# Substitutions in a minibinder against a Sphingomonas MarR-type protein

The target is an HTH marR-type domain-containing protein from Sphingomonas.

Target sequence: MTDEKRQAQDDRDRVIGVRNLIIEVFAANGNLIETGNRLTQPLGITSALWQVLGALGFAEEPLSVPQIARRMGLTRQSVQRNVDLLVERGLVTREPNPRHRRSALMSLTADGRKTLERVDNRHHPLSARIAAAIGDERVADALHVLRQLNAILEETSASADE

Starting binder sequence: SMTEEEKQNEYFKKVLLKHARHFIEQNGGDKELLRAFVKEFRSFLSDEDLEEVFKEAVKEYEEAQQ

The predicted pose of the binder on its target:
Amino acid sequence: MTDEKRQAQDDRDRVIGVRNLIIEVFAANGNLIETGNRLTQPLGITSALWQVLGALGFAEEPLSVPQIARRMGLTRQSVQRNVDLLVERGLVTREPNPRHRRSALMSLTADGRKTLERVDNRHHPLSARIAAAIGDERVADALHVLRQLNAILEETSASADE
Amino acid sequence: SMTEEEKQNEYFKKVLLKHARHFIEQNGGDKELLRAFVKEFRSFLSDEDLEEVFKEAVKEYEEAQQ
Repeated sequence: MTDEKRQAQDDRDRVIGVRNLIIEVFAANGNLIETGNRLTQPLGITSALWQVLGALGFAEEPLSVPQIARRMGLTRQSVQRNVDLLVERGLVTREPNPRHRRSALMSLTADGRKTLERVDNRHHPLSARIAAAIGDERVADALHVLRQLNAILEETSASADE
Repeated sequence: SMTEEEKQNEYFKKVLLKHARHFIEQNGGDKELLRAFVKEFRSFLSDEDLEEVFKEAVKEYEEAQQ
């Protein structure tokens, strides 16, 4: 194998390694969604509804649909449908948006906050198992890697827009 | 023989199919929304592979409705 062919092979191997990481992130996301749905099924809450409740529960102020979608990495269409279901169920309420008359701000009702707490409590034992199996140091390293990946991707998107 | 890229593609097709199944069910069987969703992954898979994922998710959803 010539030096130029070795370098080309090394470059391909490096790209394949990154692609494997990215594919595994998608795989983990699918598994998290499935597991979340199973954990919340007795409460009648899907992973999608849970993500909306969580975004609102963590927020210091009411959020619009685009803000929820951006925070959770979800489509606006998916968030709108899930917000409509949560409003119908009395878990989320719409408020006027003083900055944008045509858009609403979403917030949790008292029942929504109670529901979010119950859902979070069902997930806590799984989080504890993951922490025990993987270890705190490796969890922190993985988080750092994922944050670096997200920063690179966000920078690339910002550059392409300009 | 299968290259590493071909192995990755086969694995990702399975991963994407899992997401497509979830997506079509969440959206009440809306095929047009599913097709738009699947097309977001055109940088990872060929059009043929994306169409295969789309058709399989639709087939499974429709069979579950019968």

None of these binders has been made or assayed, so all structures and binding effects are computed predictions.

## 1. H22F

H22F, in the binder's first helix, is expected to enhance affinity. Histidine packs against target I33, whereas phenylalanine also covers G30 and E34, and binder Q26 gains contact with target A48. The larger, nonpolar ring probably buries this patch more fully. The substitution is carried forward.

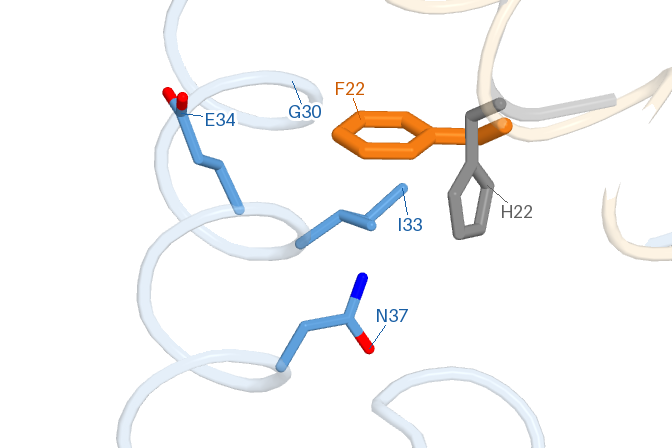
H22F near target G30, I33, E34 and N37, with the old side chain gray, the new one orange and target residues blue. Dashes in these pictures mark polar contacts in a single prediction; the description keeps to bonds found in a majority of the models.

## 2. Q8K

With Q8K, the binder is predicted to bind more weakly. Glutamine, early in the first helix, hydrogen-bonds to target R19, N20 and the I16 backbone, and packs against R19, N20 and I23. Lysine only grazes I16 and N20, and binder F22 loses contact with target G30. A positive charge may be unwelcome near target R19.

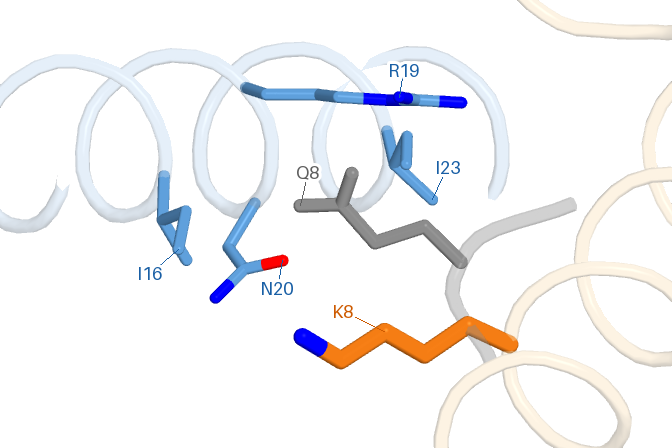
Q8K near target I16, R19, N20 and I23.

## 3. Q8V

Q8V leaves predicted affinity essentially unchanged. Valine gives up the glutamine's hydrogen bonds and only brushes target N20 and I23, suggesting that those bonds contribute little net benefit. The H22F design stays in place.

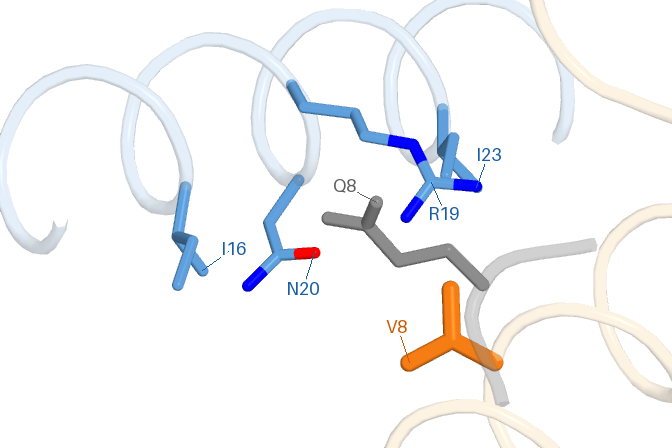
Q8V near target I16, R19, N20 and I23.

## 4. K18E+F22Y+Q26K+F44L

K18E+F22Y+Q26K+F44L gives a large predicted loss, with no reliable bound structure. Binder K18 ordinarily forms a salt bridge with target E34, which glutamate could repel, while F44, in the second helix, lies against target I22 and I23. No single substitution can be held responsible.

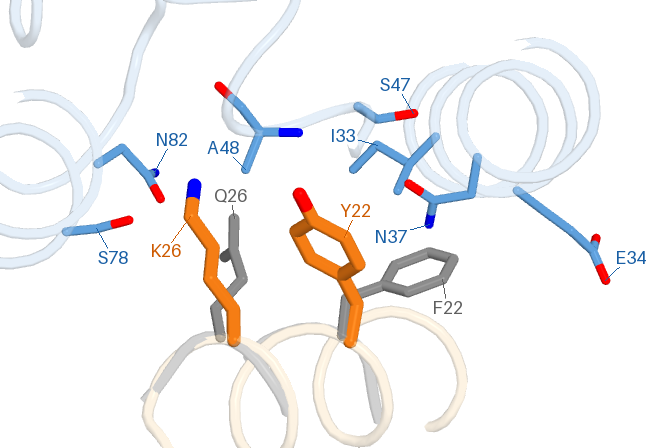
F22Y and Q26K laid onto the earlier design's pose, near target I33, E34, A48 and S78.

## 5. Q8Y

The predicted effect of Q8Y is negative. Tyrosine packs only against target N20 and loses the glutamine's hydrogen bonds. Since valine loses them without penalty, the ring's bulk is the likelier cause.

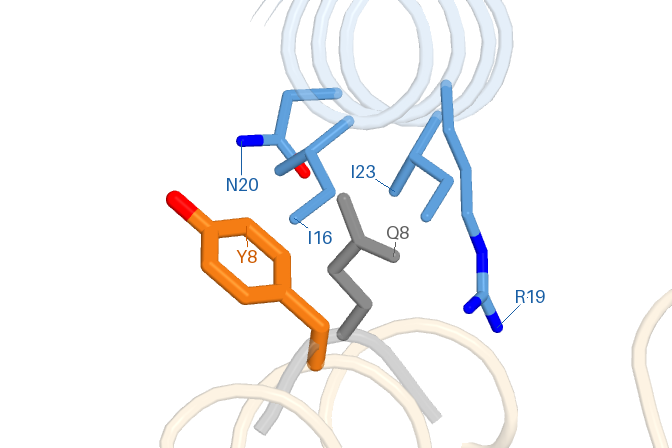
Q8Y near target I16, R19, N20 and I23.

## 6. H19N

H19N is predicted to bind much more tightly. Midway along the first helix, asparagine does what histidine does, packing against target F26 and hydrogen-bonding to its backbone and to N29. Binder Q8 meanwhile loses contact with target R19 and I23. The contacts do not explain the gain, although the smaller amide may fit more easily. H22F+H19N becomes the best design so far.

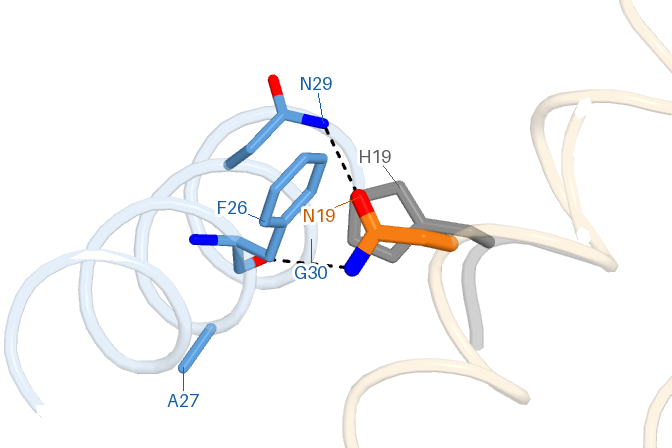
H19N near target F26, A27, N29 and G30.

## 7. F12L+F22Y+N27A+F44L

F12L+F22Y+N27A+F44L is expected to reduce affinity sharply. Binder L12 and Y22 keep their predecessors' partners, but A27 loses the hydrogen bond to target T75. Binder L44 retains target R19 while losing I22 and I23. Both losses could matter, but neither is tested alone.

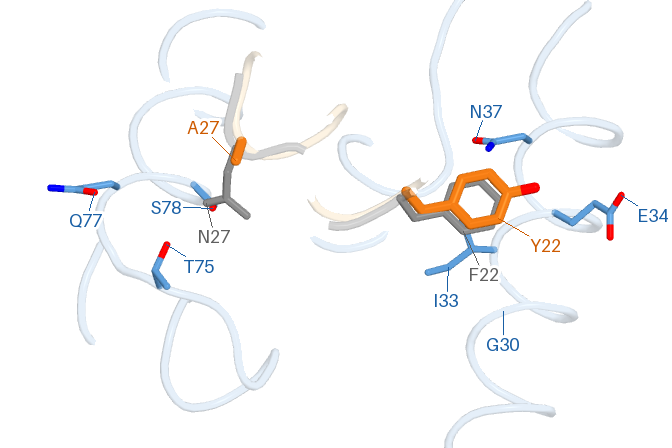
F22Y and N27A near target I33, E34, T75 and S78.

## 8. Y11R+V15I+Q26E+K39E

Y11R+V15I+Q26E+K39E brings a predicted gain. Binder R11 forms a salt bridge with target E24, replacing tyrosine's hydrogen bond to E24 and its packing on I23. Binder I15, like valine, rests on target F26 and A27. Binder E26 keeps contact with target A48 and adds a hydrogen bond from its own backbone to target R81. Position 39, in the second helix, makes no lasting contact with either side chain.

Better charge pairing is a plausible cause, though this variant cannot apportion credit. All four substitutions are carried forward.

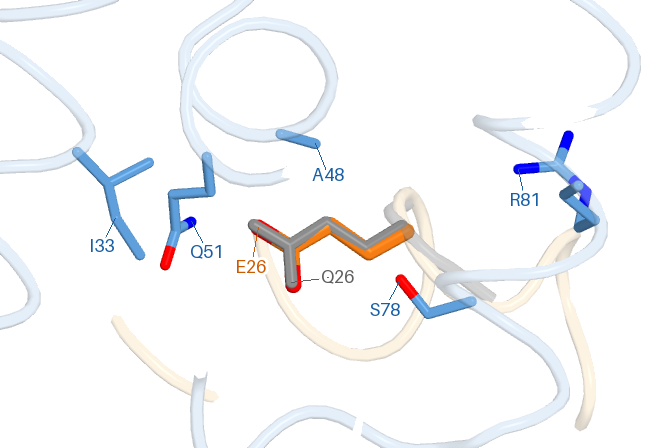
Q26E near target A48, Q51, S78 and R81.

## 9. R11E+I15R+E25T+S43A

For R11E+I15R+E25T+S43A, the predicted effect is strongly negative, and the binder's placement is uncertain. R11E would set a negative charge against target E24, and I15R would put a charged group on the nonpolar F26 and A27. Either could be costly, but their effects cannot be separated from the others.

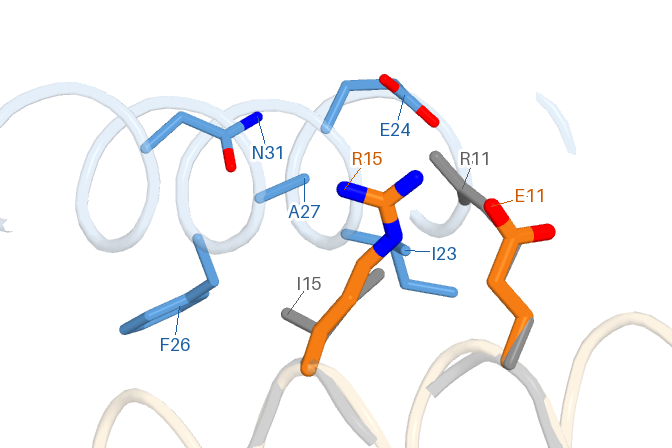
I15R and R11E laid onto the earlier design's pose, near target I23, E24, F26 and A27.

## 10. E26I

E26I alone produces a large predicted loss and leaves no trustworthy model of the complex. Glutamate, late in the first helix, contacts target A48 and R81. A branched, nonpolar side chain probably suits the surroundings of that arginine poorly.

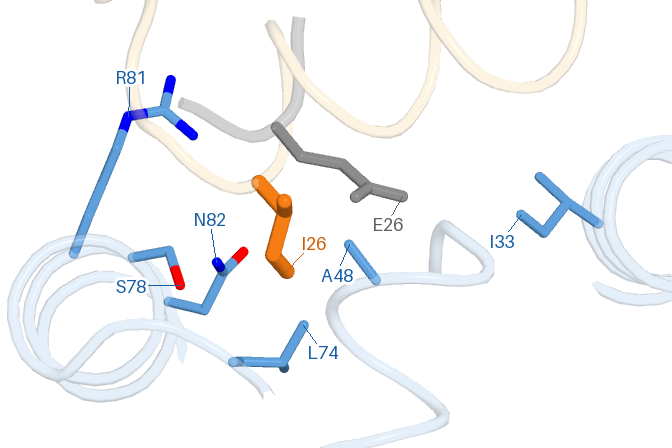
E26I near target I33, A48, S78 and R81.

## 11. F22H

The reversion F22H is expected to reduce affinity. Histidine keeps contact with target I33 and gains a hydrogen bond to the G30 backbone, but loses the packing on E34. As in variant 1, nonpolar coverage appears more valuable here than a polar ring.

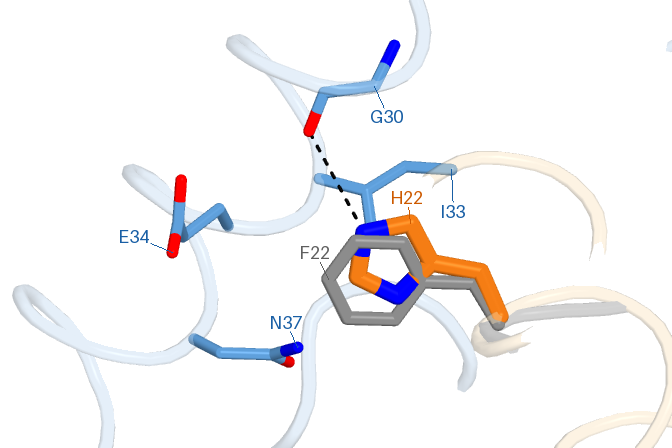
F22H near target G30, I33, E34 and N37.

## 12. R11Y+F12L+F44V+D49E

R11Y+F12L+F44V+D49E is predicted to bind far more weakly, with no dependable binding arrangement. It removes the charge that pairs with target E24 and shrinks both phenylalanines that rest on target I23. Binder D49, in the third helix, has no persistent contact to lose. The individual contributions remain unresolved.

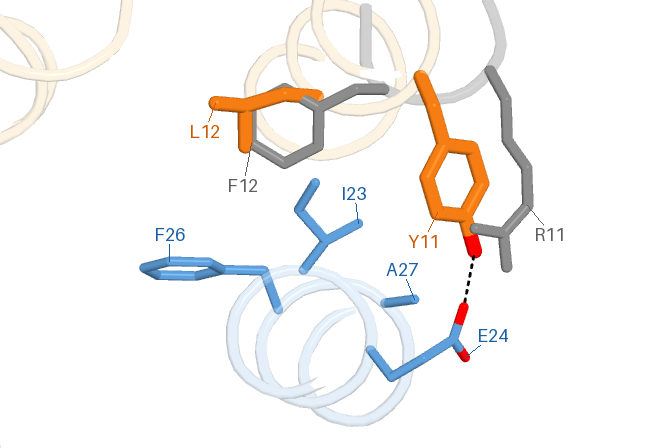
R11Y and F12L near target I23, E24, F26 and A27.

## 13. F12M

F12M results in a predicted loss. Methionine still packs against target I23, but binder N19 loses its packing on target F26, and binder E26 its backbone hydrogen bond to target R81. The rigid ring may help seat the whole first helix.

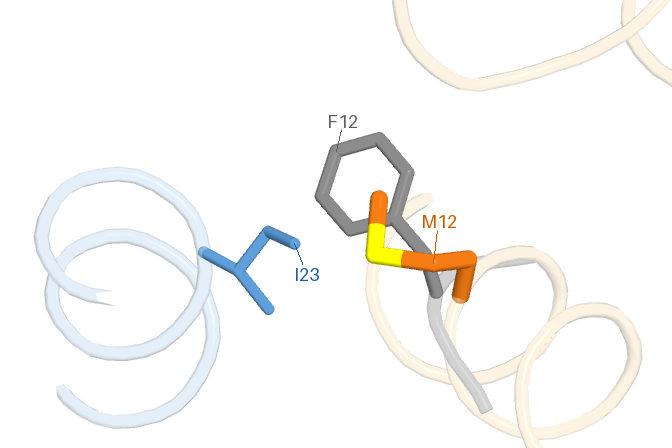
F12M near target I23.

## 14. E26Q

Reverting E26Q is expected to reduce affinity. Glutamine keeps contact with target A48, but the backbone hydrogen bond to target R81 disappears. The side chains are similar in size, so negative charge near R81 probably helps, although no salt bridge is modelled. Isoleucine, which lacks both charge and polarity, fares worse still.

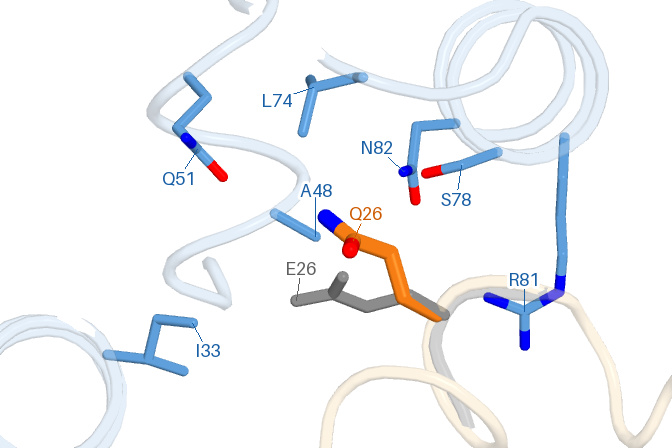
E26Q near target A48, Q51, S78 and R81.

## 15. N19G

With N19G, predicted affinity falls steeply and the bound position cannot be assigned with confidence. Glycine has no side chain to reproduce asparagine's packing and hydrogen bonds at target F26 and N29, and it may also loosen the helix. The advantage of asparagine over histidine is therefore unlikely to come from small size alone.

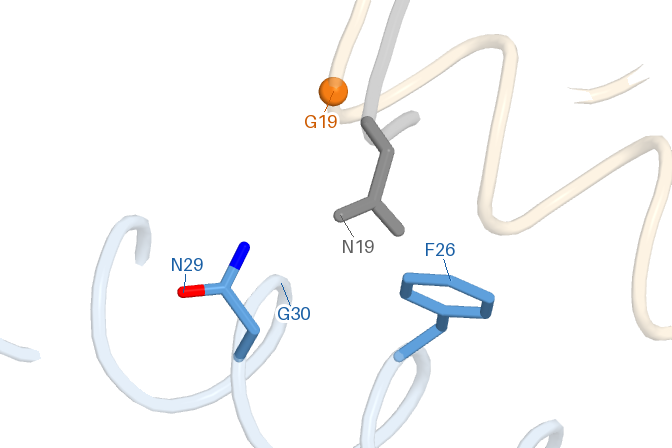
N19G near target F26, N29 and G30.

## 16. F22H+E25A+E26Q+G28E

F22H+E25A+E26Q+G28E gives a large predicted loss, without a credible bound structure. F22H and E26Q are each unfavorable alone, and their costs may accumulate. Binder E25 and the loop residue G28 only skim target R81, and the effects of replacing them are not isolated.

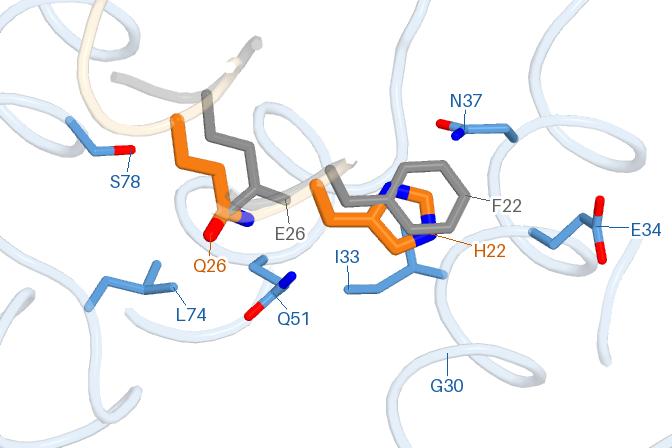
F22H and E26Q near target I33, E34, Q51 and S78.

## Final design

Variant 8 is the best overall and is predicted to bind much more tightly than the starting design, with a confidently modelled interface. It carries Y11R+V15I+H19N+H22F+Q26E+K39E.

Final binder sequence: SMTEEEKQNERFKKILLKNARFFIEENGGDKELLRAFVEEFRSFLSDEDLEEVFKEAVKEYEEAQQ

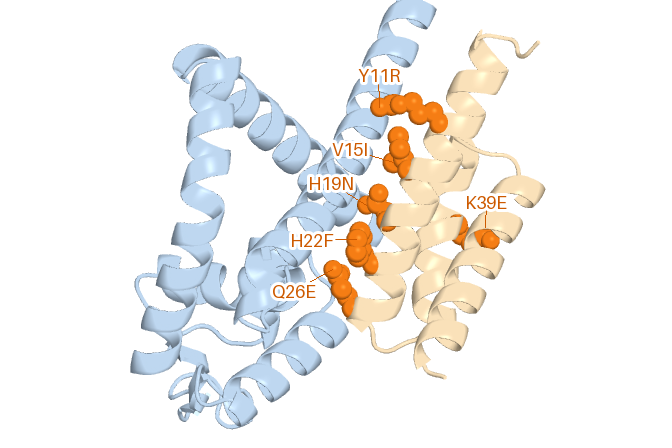
The final complex, with the target pale blue, the binder pale orange and side chains that differ from the start as orange spheres.

## What the target wants from a binder

The predictions favor a first helix that combines nonpolar packing with well-placed polar groups. Single substitutions support phenylalanine at binder position 12 against target I23, asparagine at 19 against target F26 and N29, phenylalanine at 22 against target I33 and E34, and glutamate at 26 near target A48 and R81.

Other preferences rest on modelled contacts and combined substitutions, and are less certain. Positive side chains at binder 11 and 18 pair with target E24 and E34, a nonpolar one at 15 covers target F26 and A27, and asparagine at 27 hydrogen-bonds to target T75. From the second helix, binder F41 packs against target F26, and binder F44 against target R19, I22 and I23.

The predictions most clearly disfavor glycine at binder 19 and isoleucine at 26. Smaller penalties attach to methionine at 12, histidine at 22, glutamine at 26, and lysine or tyrosine at 8, where valine is tolerated. Reversing the charge at 11 or 18 and shrinking F44 also look risky, though these changes occur only in combinations.